Q: What is the target?

A: It is a PemK-like protein from Pseudomonadota, paired here with a 77-residue minibinder. All structures and outcomes are computed predictions, not measurements.

Q: The target sequence is: MPASGPAGRLGRRARPGSRFLPRGRGRRSGRLGGVRRGDFVTVALQGDLGKPRPALVVQADRFDTTAAVTLLPLSSALVDAPLLRLTIEPDERNGLRRSSQVMVDKPTTIAREKVGPTFGTASDTLMLAVSRALALFLGLA

The starting binder is: MLQRILAELEAVIDSIKNPISVAALREALGYAKEKGSRKTIQEAIDMIEFQLEYIGAVSPDQRRKLREIAGKLRALL

Backbone model:
């Protein structure tokens, strides 16, 4: 039976305390309990009028228990800055409506419960480009 | 009436074939149905606008209905 979402559903999905789904190995759902690197998710970022924005998860999957998630926001306001703005064309995998850019220069870390559901995924090619651009921006390459 | 408007929203969401593409909007619908507060209604409006601005895979008819629903919800605030 599809569980009707609890109150507010996923924002509270990490139910504090008791039964926080320790039995996720059999996969009671595909991605219900977490997000993965390469997911496009909705987030509420305070500095942008508090409205939800799309973002790309860039945190490595091995850090799936951290209290916060690091991601890169997306913008549909296209800028000619190819080292800091990686352009994505919409497709069925990523779920985007319009050409958008990953903002490599704005890594943002937010509480895990403020990360909304995944609405699409990035290609491997995009994630390679993101990894390279992020390493360059952060002075790691 | 809030519940009638939310039923319209649910019908539009159910008509969109890709469940992943509407997952965030469906979550906001759930909060609005459960709480019915001004905050959750505003969040549903915000997610409708997010769907219209950033998410593909909706028909022109579905987009028109979503705009109408957002307007009806806004009128309750």
């Amino acid at each position: 039976m599809p569980a009707s979402g609890p109150a507010g559903r996923l924002g509270r999905r990490a139910r504090p305390g008791s039964r926080f789904l320790p039995r996720g190995r059999g996969r009671r759902s595909g991605r219900l309990g977490g997000v993965r690197r390469g997911d496009f998710v909705t987030v509420a970022l305070q500095g942008d009028l508090g409205k939800p924005r799309p973002a790309l998860v860039v945190q490595a999957d091995r850090f799936d228990t951290t209290a916060a998630v690091t991601l890169l926001p997306l913008s549909s306001a296209l800028v000619d800055a190819p080292l800091l703005r990686l352009t994505i064309e919409p497709d069925e995998r990523n779920g985007l409506r319009r050409s958008s850019q990953v903002m490599v220069d704005k890594p943002t870390t937010i509480a895990r419960e403020k990360v909304g559901p995944t609405f699409g995924t990035a290609s491997d090619t995009l994630m390679l480009a993101v990894s390279r651009a992020l390493a360059l921006f952060l002075g790691l390459a | 009436m809030l519940q009638r408007i939310l039923a319209e929203l649910e019908a539009v969401i159910d008509s969109i074939k890709n469940p992943i593409s509407v997952a965030a909007l469906r979550e906001a619908l759930g909060y609005a149905k459960e709480k019915g507060s001004r905050k959750t209604i505003q969040e549903a409006i915000d997610m409708i606008e997010f769907q219209l601005e950033y998410i593909g895979a909706v028909s022109p008819d579905q987009r028109r209905k979503l705009r109408e629903i957002a307007g009806k919800l806004r009128a309750l605030l």

Where do they meet?

A: The site spans the target's strand residues T42, R53, P54 and F119 and loops carrying K51, P52, G95, R97 and P117. The binder covers it mainly with helices 2 and 3.

Q: How does A24→T + Y31→Q + R63→Y fare?

A: On helix 2, A24 rests on target P117 and Y31 has no regular partner; R63, on helix 4, lies against target R97. The mutant scores below the start, which remains the baseline. It has no reliable predicted placement, and no single swap can be blamed.

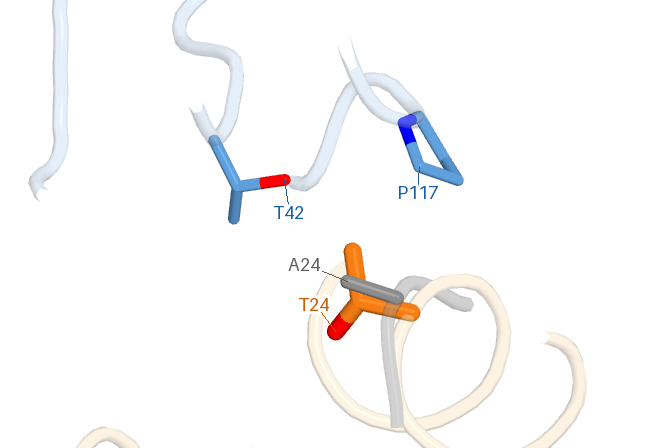
A24→T is overlaid on the baseline pose near target T42 and P117, with the old side chain gray, the new one orange and target residues blue. These views use one predicted model apiece and draw its polar contacts as dashes; the description keeps to bonds found in a majority of the models.

Q: What about D46→Y + I55→F + R63→D?

A: D46, on helix 3, touches target P52, loop residue I55 meets target F119, and R63 adjoins target R97. This scores below the baseline, with uncertain docking. The larger rings may fit poorly, but their effects cannot be separated from the charge reversal.

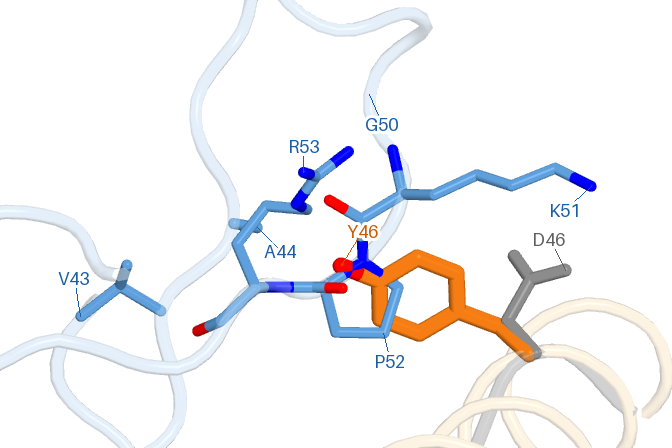
D46→Y is overlaid on the baseline pose near target K51, P52 and R53.

Q: And F50→W alone?

A: F50, on helix 3, nestles among target T42, P52, R53, P54 and F119. Tryptophan scores below it and yields no dependable pose. The pocket probably suits a phenyl ring better than the bulkier indole.

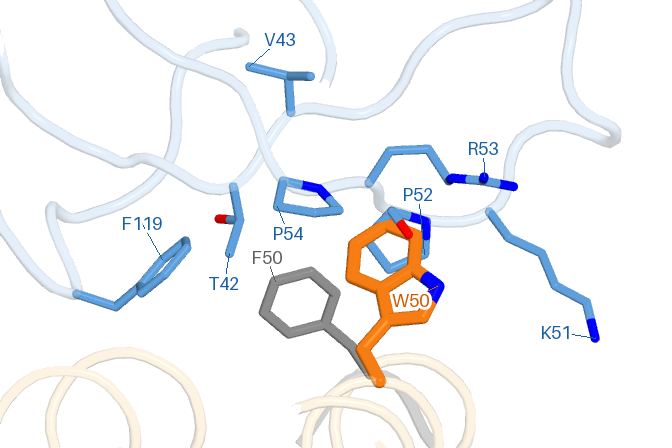
F50→W is overlaid on the baseline pose among target T42, P52, P54 and F119.

Q: What does E53→I do?

A: E53, on helix 3, hydrogen-bonds to target S76. The mutant scores below the baseline, and its placement is unclear. Isoleucine's side chain cannot make that bond and may be ill suited to polar surroundings.

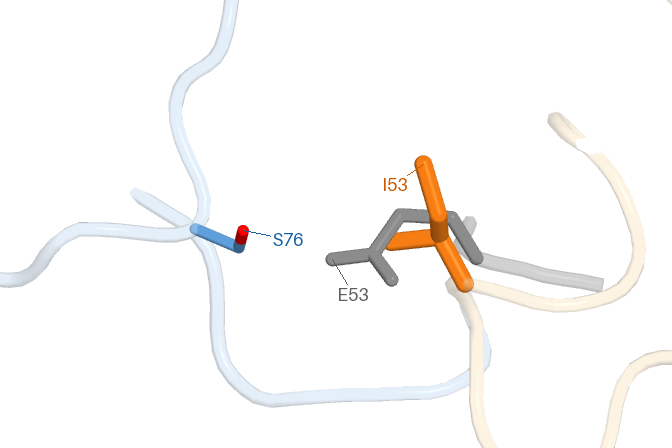
E53→I is overlaid on the baseline pose beside target S76.

Q: What happens with A24→G?

A: A24 sits against target P117. Glycine scores far above alanine, and this mutant becomes the baseline. G24 only grazes P117, and the binder shifts. Glycine usually costs helix stability, so the likely compensation is that losing the methyl lets the binder settle more comfortably.

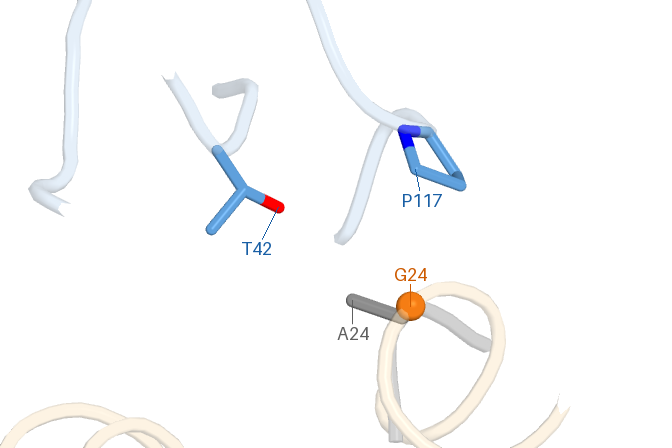
A24→G is shown with target T42 and P117.

Q: How does E53→W compare?

A: In the shifted pose, E53 just brushes target R97 and R98. The mutant scores far below the baseline and cannot be placed with confidence. A flexible acid plausibly suits those arginines better than a large, neutral ring.

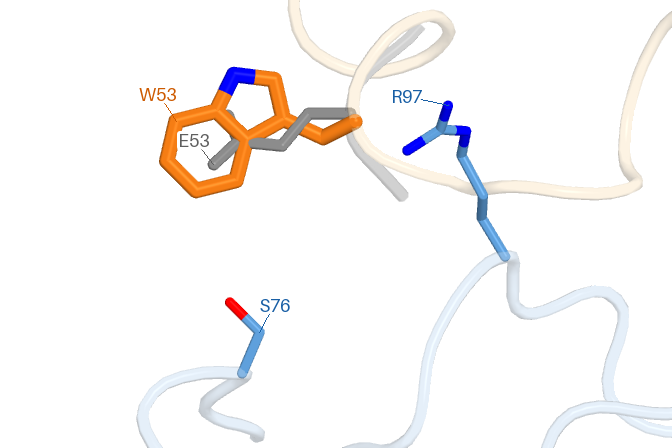
E53→W is overlaid on the baseline pose near target S76 and R97.

Q: What about Y31→L + E49→R + E53→D?

A: Y31 now leans on target R19, while on helix 3, E49 skims target K51 and E53 skims target R97 and R98. The combination scores below the baseline. L31 and R49 hold no lasting contacts, and D53 keeps the faint ones. Losing the ring or putting a positive charge near K51 could each contribute.

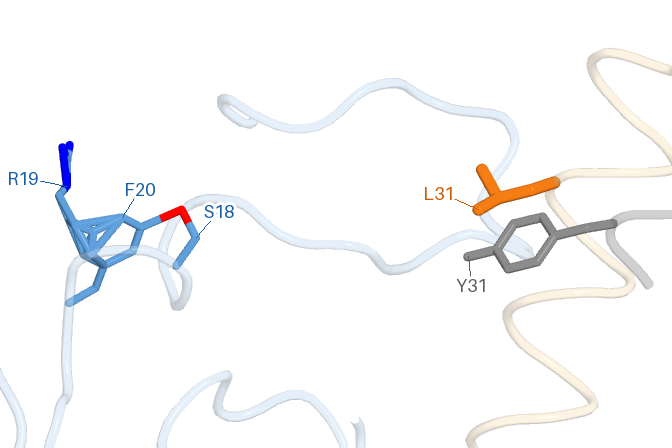
Y31→L is shown with target S18, R19 and F20.

Q: And E27→F + F50→G + I55→M?

A: E27, on helix 2, touches target F20, F50 fills its pocket, and I55 meets target F119. Together the swaps score far below the baseline, leaving no trustworthy pose. Emptying the pocket is a likely cause, though that swap is not isolated.

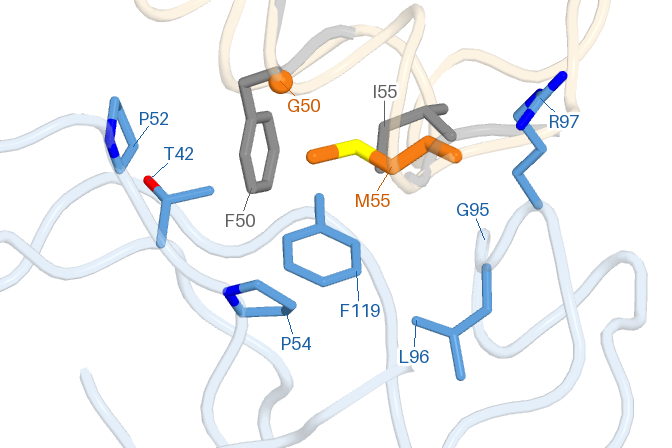
F50→G + I55→M is shown with target T42, P52, P54 and F119.

Q: What comes of E43→A + D46→N + L52→P?

A: All lie on helix 3: D46 rests on target P52, while E43 and L52 lightly touch target R19 and R97, respectively. This mutant scores far below the baseline, with its docking unresolved. Proline may disrupt the helix, and removing two acids may weaken attraction to this basic surface.

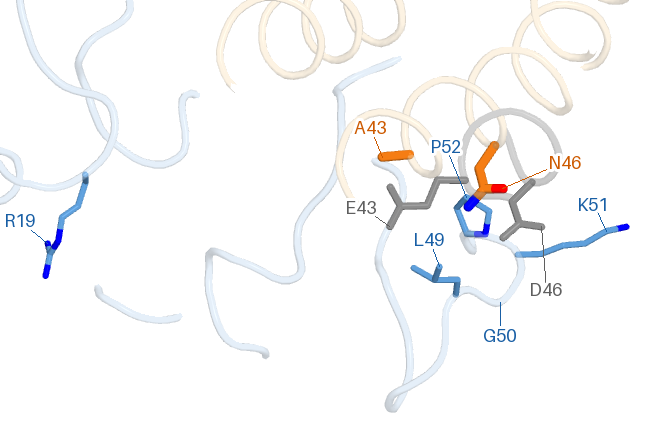
E43→A + D46→N is shown with target R19, K51 and P52.

Q: How about K17→P + G24→A + Q62→S?

A: G24 grazes target P117; K17, in a loop, and Q62, on helix 4, have no consistent target partners. The result scores far below the baseline. P17 and S62 also lack partners, but A24 presses on P117 again and the pose shifts. Given the single swap at 24, the restored methyl is the leading suspect.

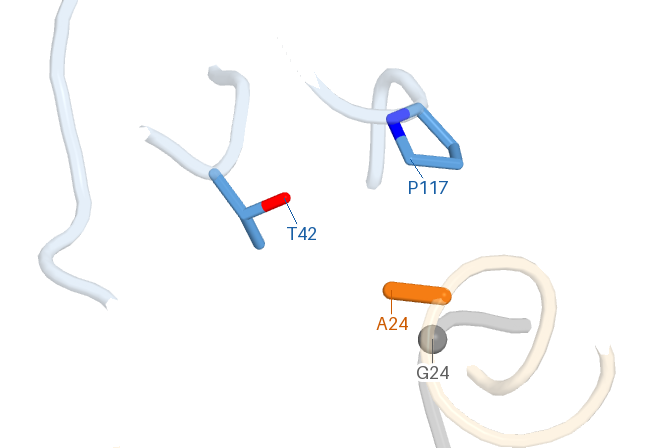
G24→A is shown with target T42 and P117.

Q: What does R63→L do?

A: R63 lies against target R97, bringing two positive charges close. Leucine scores far below arginine. It still touches R97, and binder L52 and E53 gain backbone hydrogen bonds to target R97 and R98, respectively. The contacts do not explain the drop.

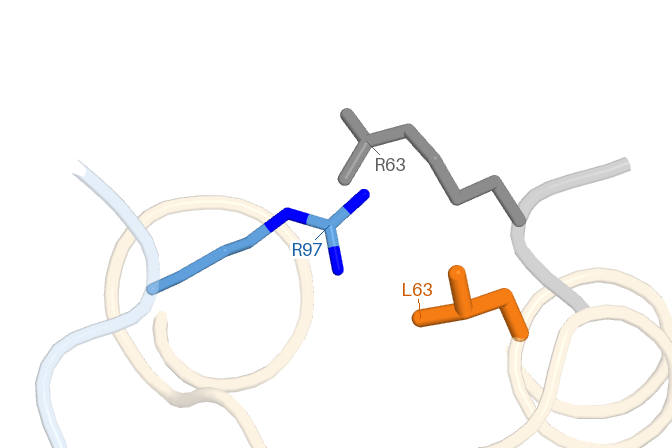
R63→L is shown beside target R97.

Q: And Y54→V?

A: Y54, on helix 3, rests on target P54 and shares a backbone-to-backbone hydrogen bond with target R97. The mutant scores below the baseline. V54 keeps both interactions, but binder M47 loses contact with target T42. The smaller, branched side chain may support the surrounding packing less well.

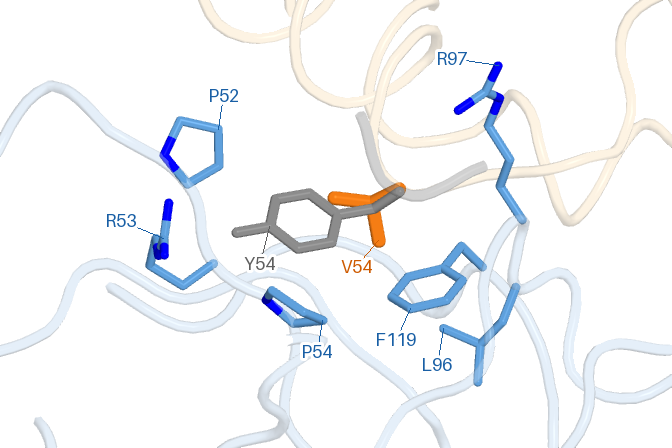
Y54→V is shown with target P54, R97 and F119.

Q: What about E27→R + Y54→A + G56→P?

A: E27 touches target F20, Y54 engages target P54 and R97, and loop residue G56 hydrogen-bonds to target G95 through their backbones. This scores far below the baseline, without a credible pose. Proline restricts the backbone and lacks an amide hydrogen, so it may upset that pairing, although the other swaps could also matter.

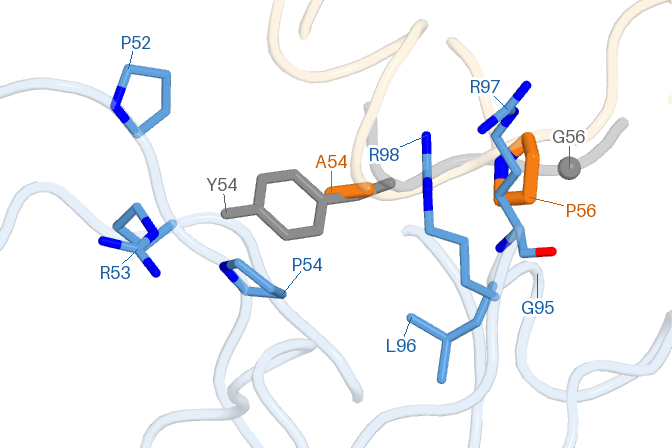
Y54→A + G56→P is overlaid on the baseline pose near target P54, G95 and R97.

Q: How does N18→S fare?

A: N18 sits in a loop without a stable target contact. Serine scores above asparagine and joins G24 in the baseline. S18 has no partner either, but binder I20 gains contact with target T118. A subtle adjustment of the loop may be responsible.

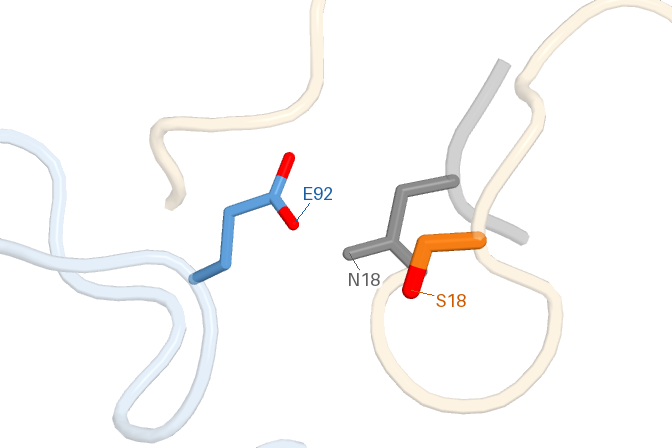
N18→S is shown with target E92.

Q: What happens with K39→E + T40→S + Q51→T?

A: None of these helix 3 residues consistently touches the target. The mutant scores above the baseline, so all three swaps carry forward. The new residues also lack lasting contacts, and binder I20 loses target T118, leaving the gain unexplained by contacts. Added negative charge might suit the arginine-rich target, but that is not isolated.

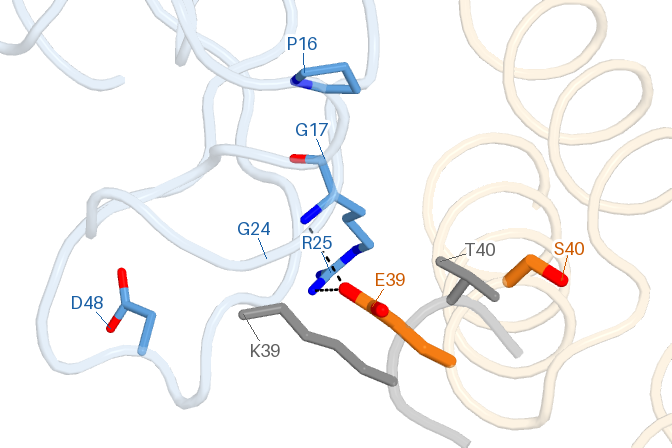
K39→E + T40→S is shown with target P16, R25 and D48.

Q: And the reversal T51→Q?

A: T51 has no regular target partner. Restoring glutamine scores below the baseline, so T51 stays. Q51 also lacks a partner, but the pose shifts and binder I20 regains target T118. Threonine therefore seems to help indirectly, perhaps by positioning the helix, and the T118 contact is no sure sign of improvement.

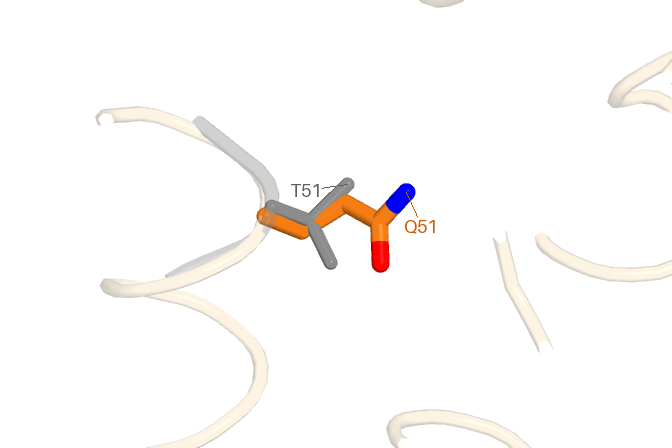
T51→Q is shown with no target residue close enough to draw.

Q: What about S21→W + D46→W + I55→D?

A: S21, on helix 2, brushes target G95 and F119, D46 rests on target P52, and I55 meets F119. The trio scores far below the baseline and has no convincing placement. Two tryptophans may crowd the interface, and aspartate is probably a poor neighbor for F119's nonpolar ring.

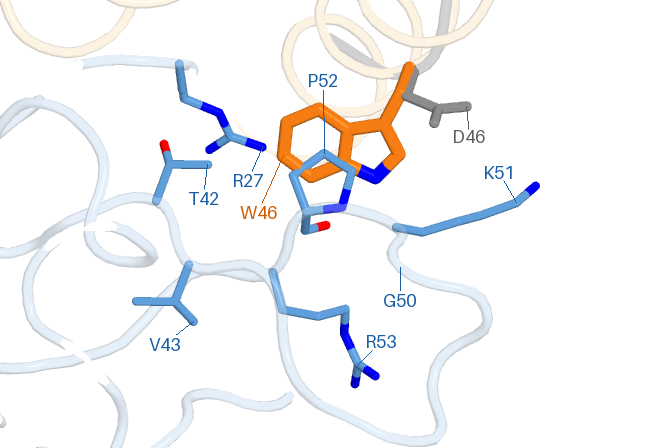
D46→W is overlaid on the baseline pose near target K51, P52 and R53.

Q: How does E27→D compare?

A: E27 now forms a salt bridge with target R28 and lies against target P117. Aspartate scores about level with glutamate, and the baseline keeps E27. The shorter D27 loses the bridge and scarcely reaches P117, suggesting that neither contact is essential.

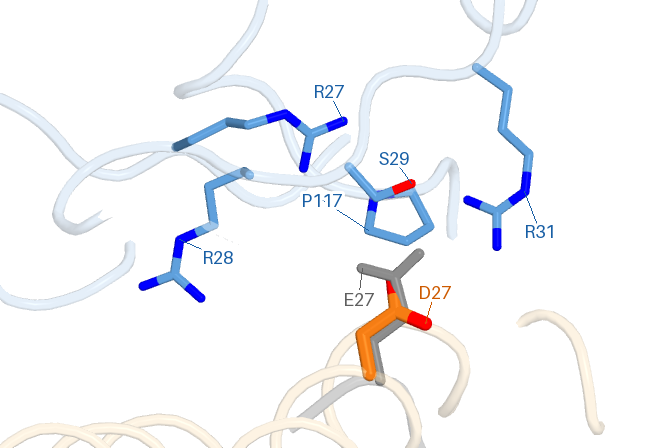
E27→D is shown with target R28 and P117.

Q: And G24→W?

A: G24 makes only glancing contact with target P117. Tryptophan scores far below glycine, with no reliable pose. As with alanine, the likely trouble is too little room for a side chain.

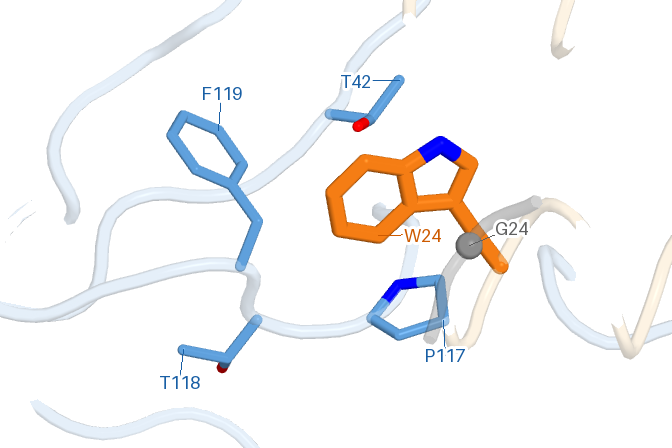
G24→W is overlaid on the baseline pose near target T42, P117, T118 and F119.

Q: Which design is best overall?

A: It carries N18→S + A24→G + K39→E + T40→S + Q51→T, scores far above the start and has a confidently predicted interface. Its sequence is: MLQRILAELEAVIDSIKSPISVAGLREALGYAKEKGSRESIQEAIDMIEFTLEYIGAVSPDQRRKLREIAGKLRALL

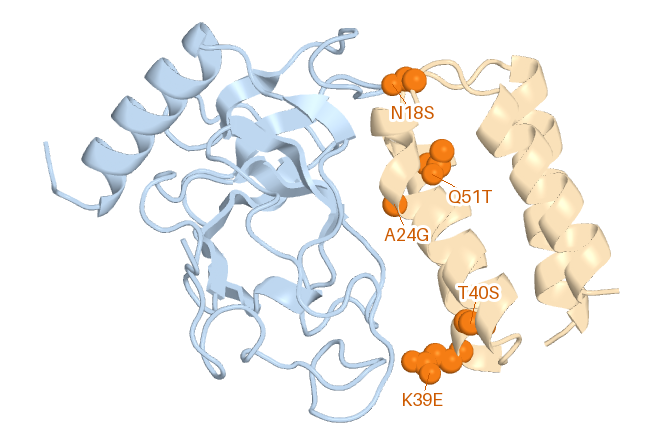
The whole final complex shows the target in pale blue and the binder in pale orange, with side chains that differ from the start as orange spheres.

Q: What does this target want from a binder?

A: The predictions favor a closely fitted nonpolar center. Binder F50 sits among target T42, P52, R53, P54 and F119, with M47 against target T42 and P52, I20 and I55 against target F119, and A23 against target P117. Glycine at 24, also facing P117, gives the largest predicted gain. Tyrosine is preferred to valine at 54, and the backbones of Y54 and G56 pair with target R97 and G95.

Around that center, binder acids meet target bases: E43 with R19, E49 with K51 and E27 with R28, though the last bridge appears dispensable. The predictions also favor keeping E53 and R63, despite R63's like-charged neighbor, and they favor S18 and T51, which seem to act indirectly.

They disfavor added bulk at binder positions 24 and 50, hydrophobic replacements at 53 and leucine at 63. Proline at 52 or 56, aromatics at 46 and aspartate at 55 also look unfavorable, but that evidence comes only from combined swaps.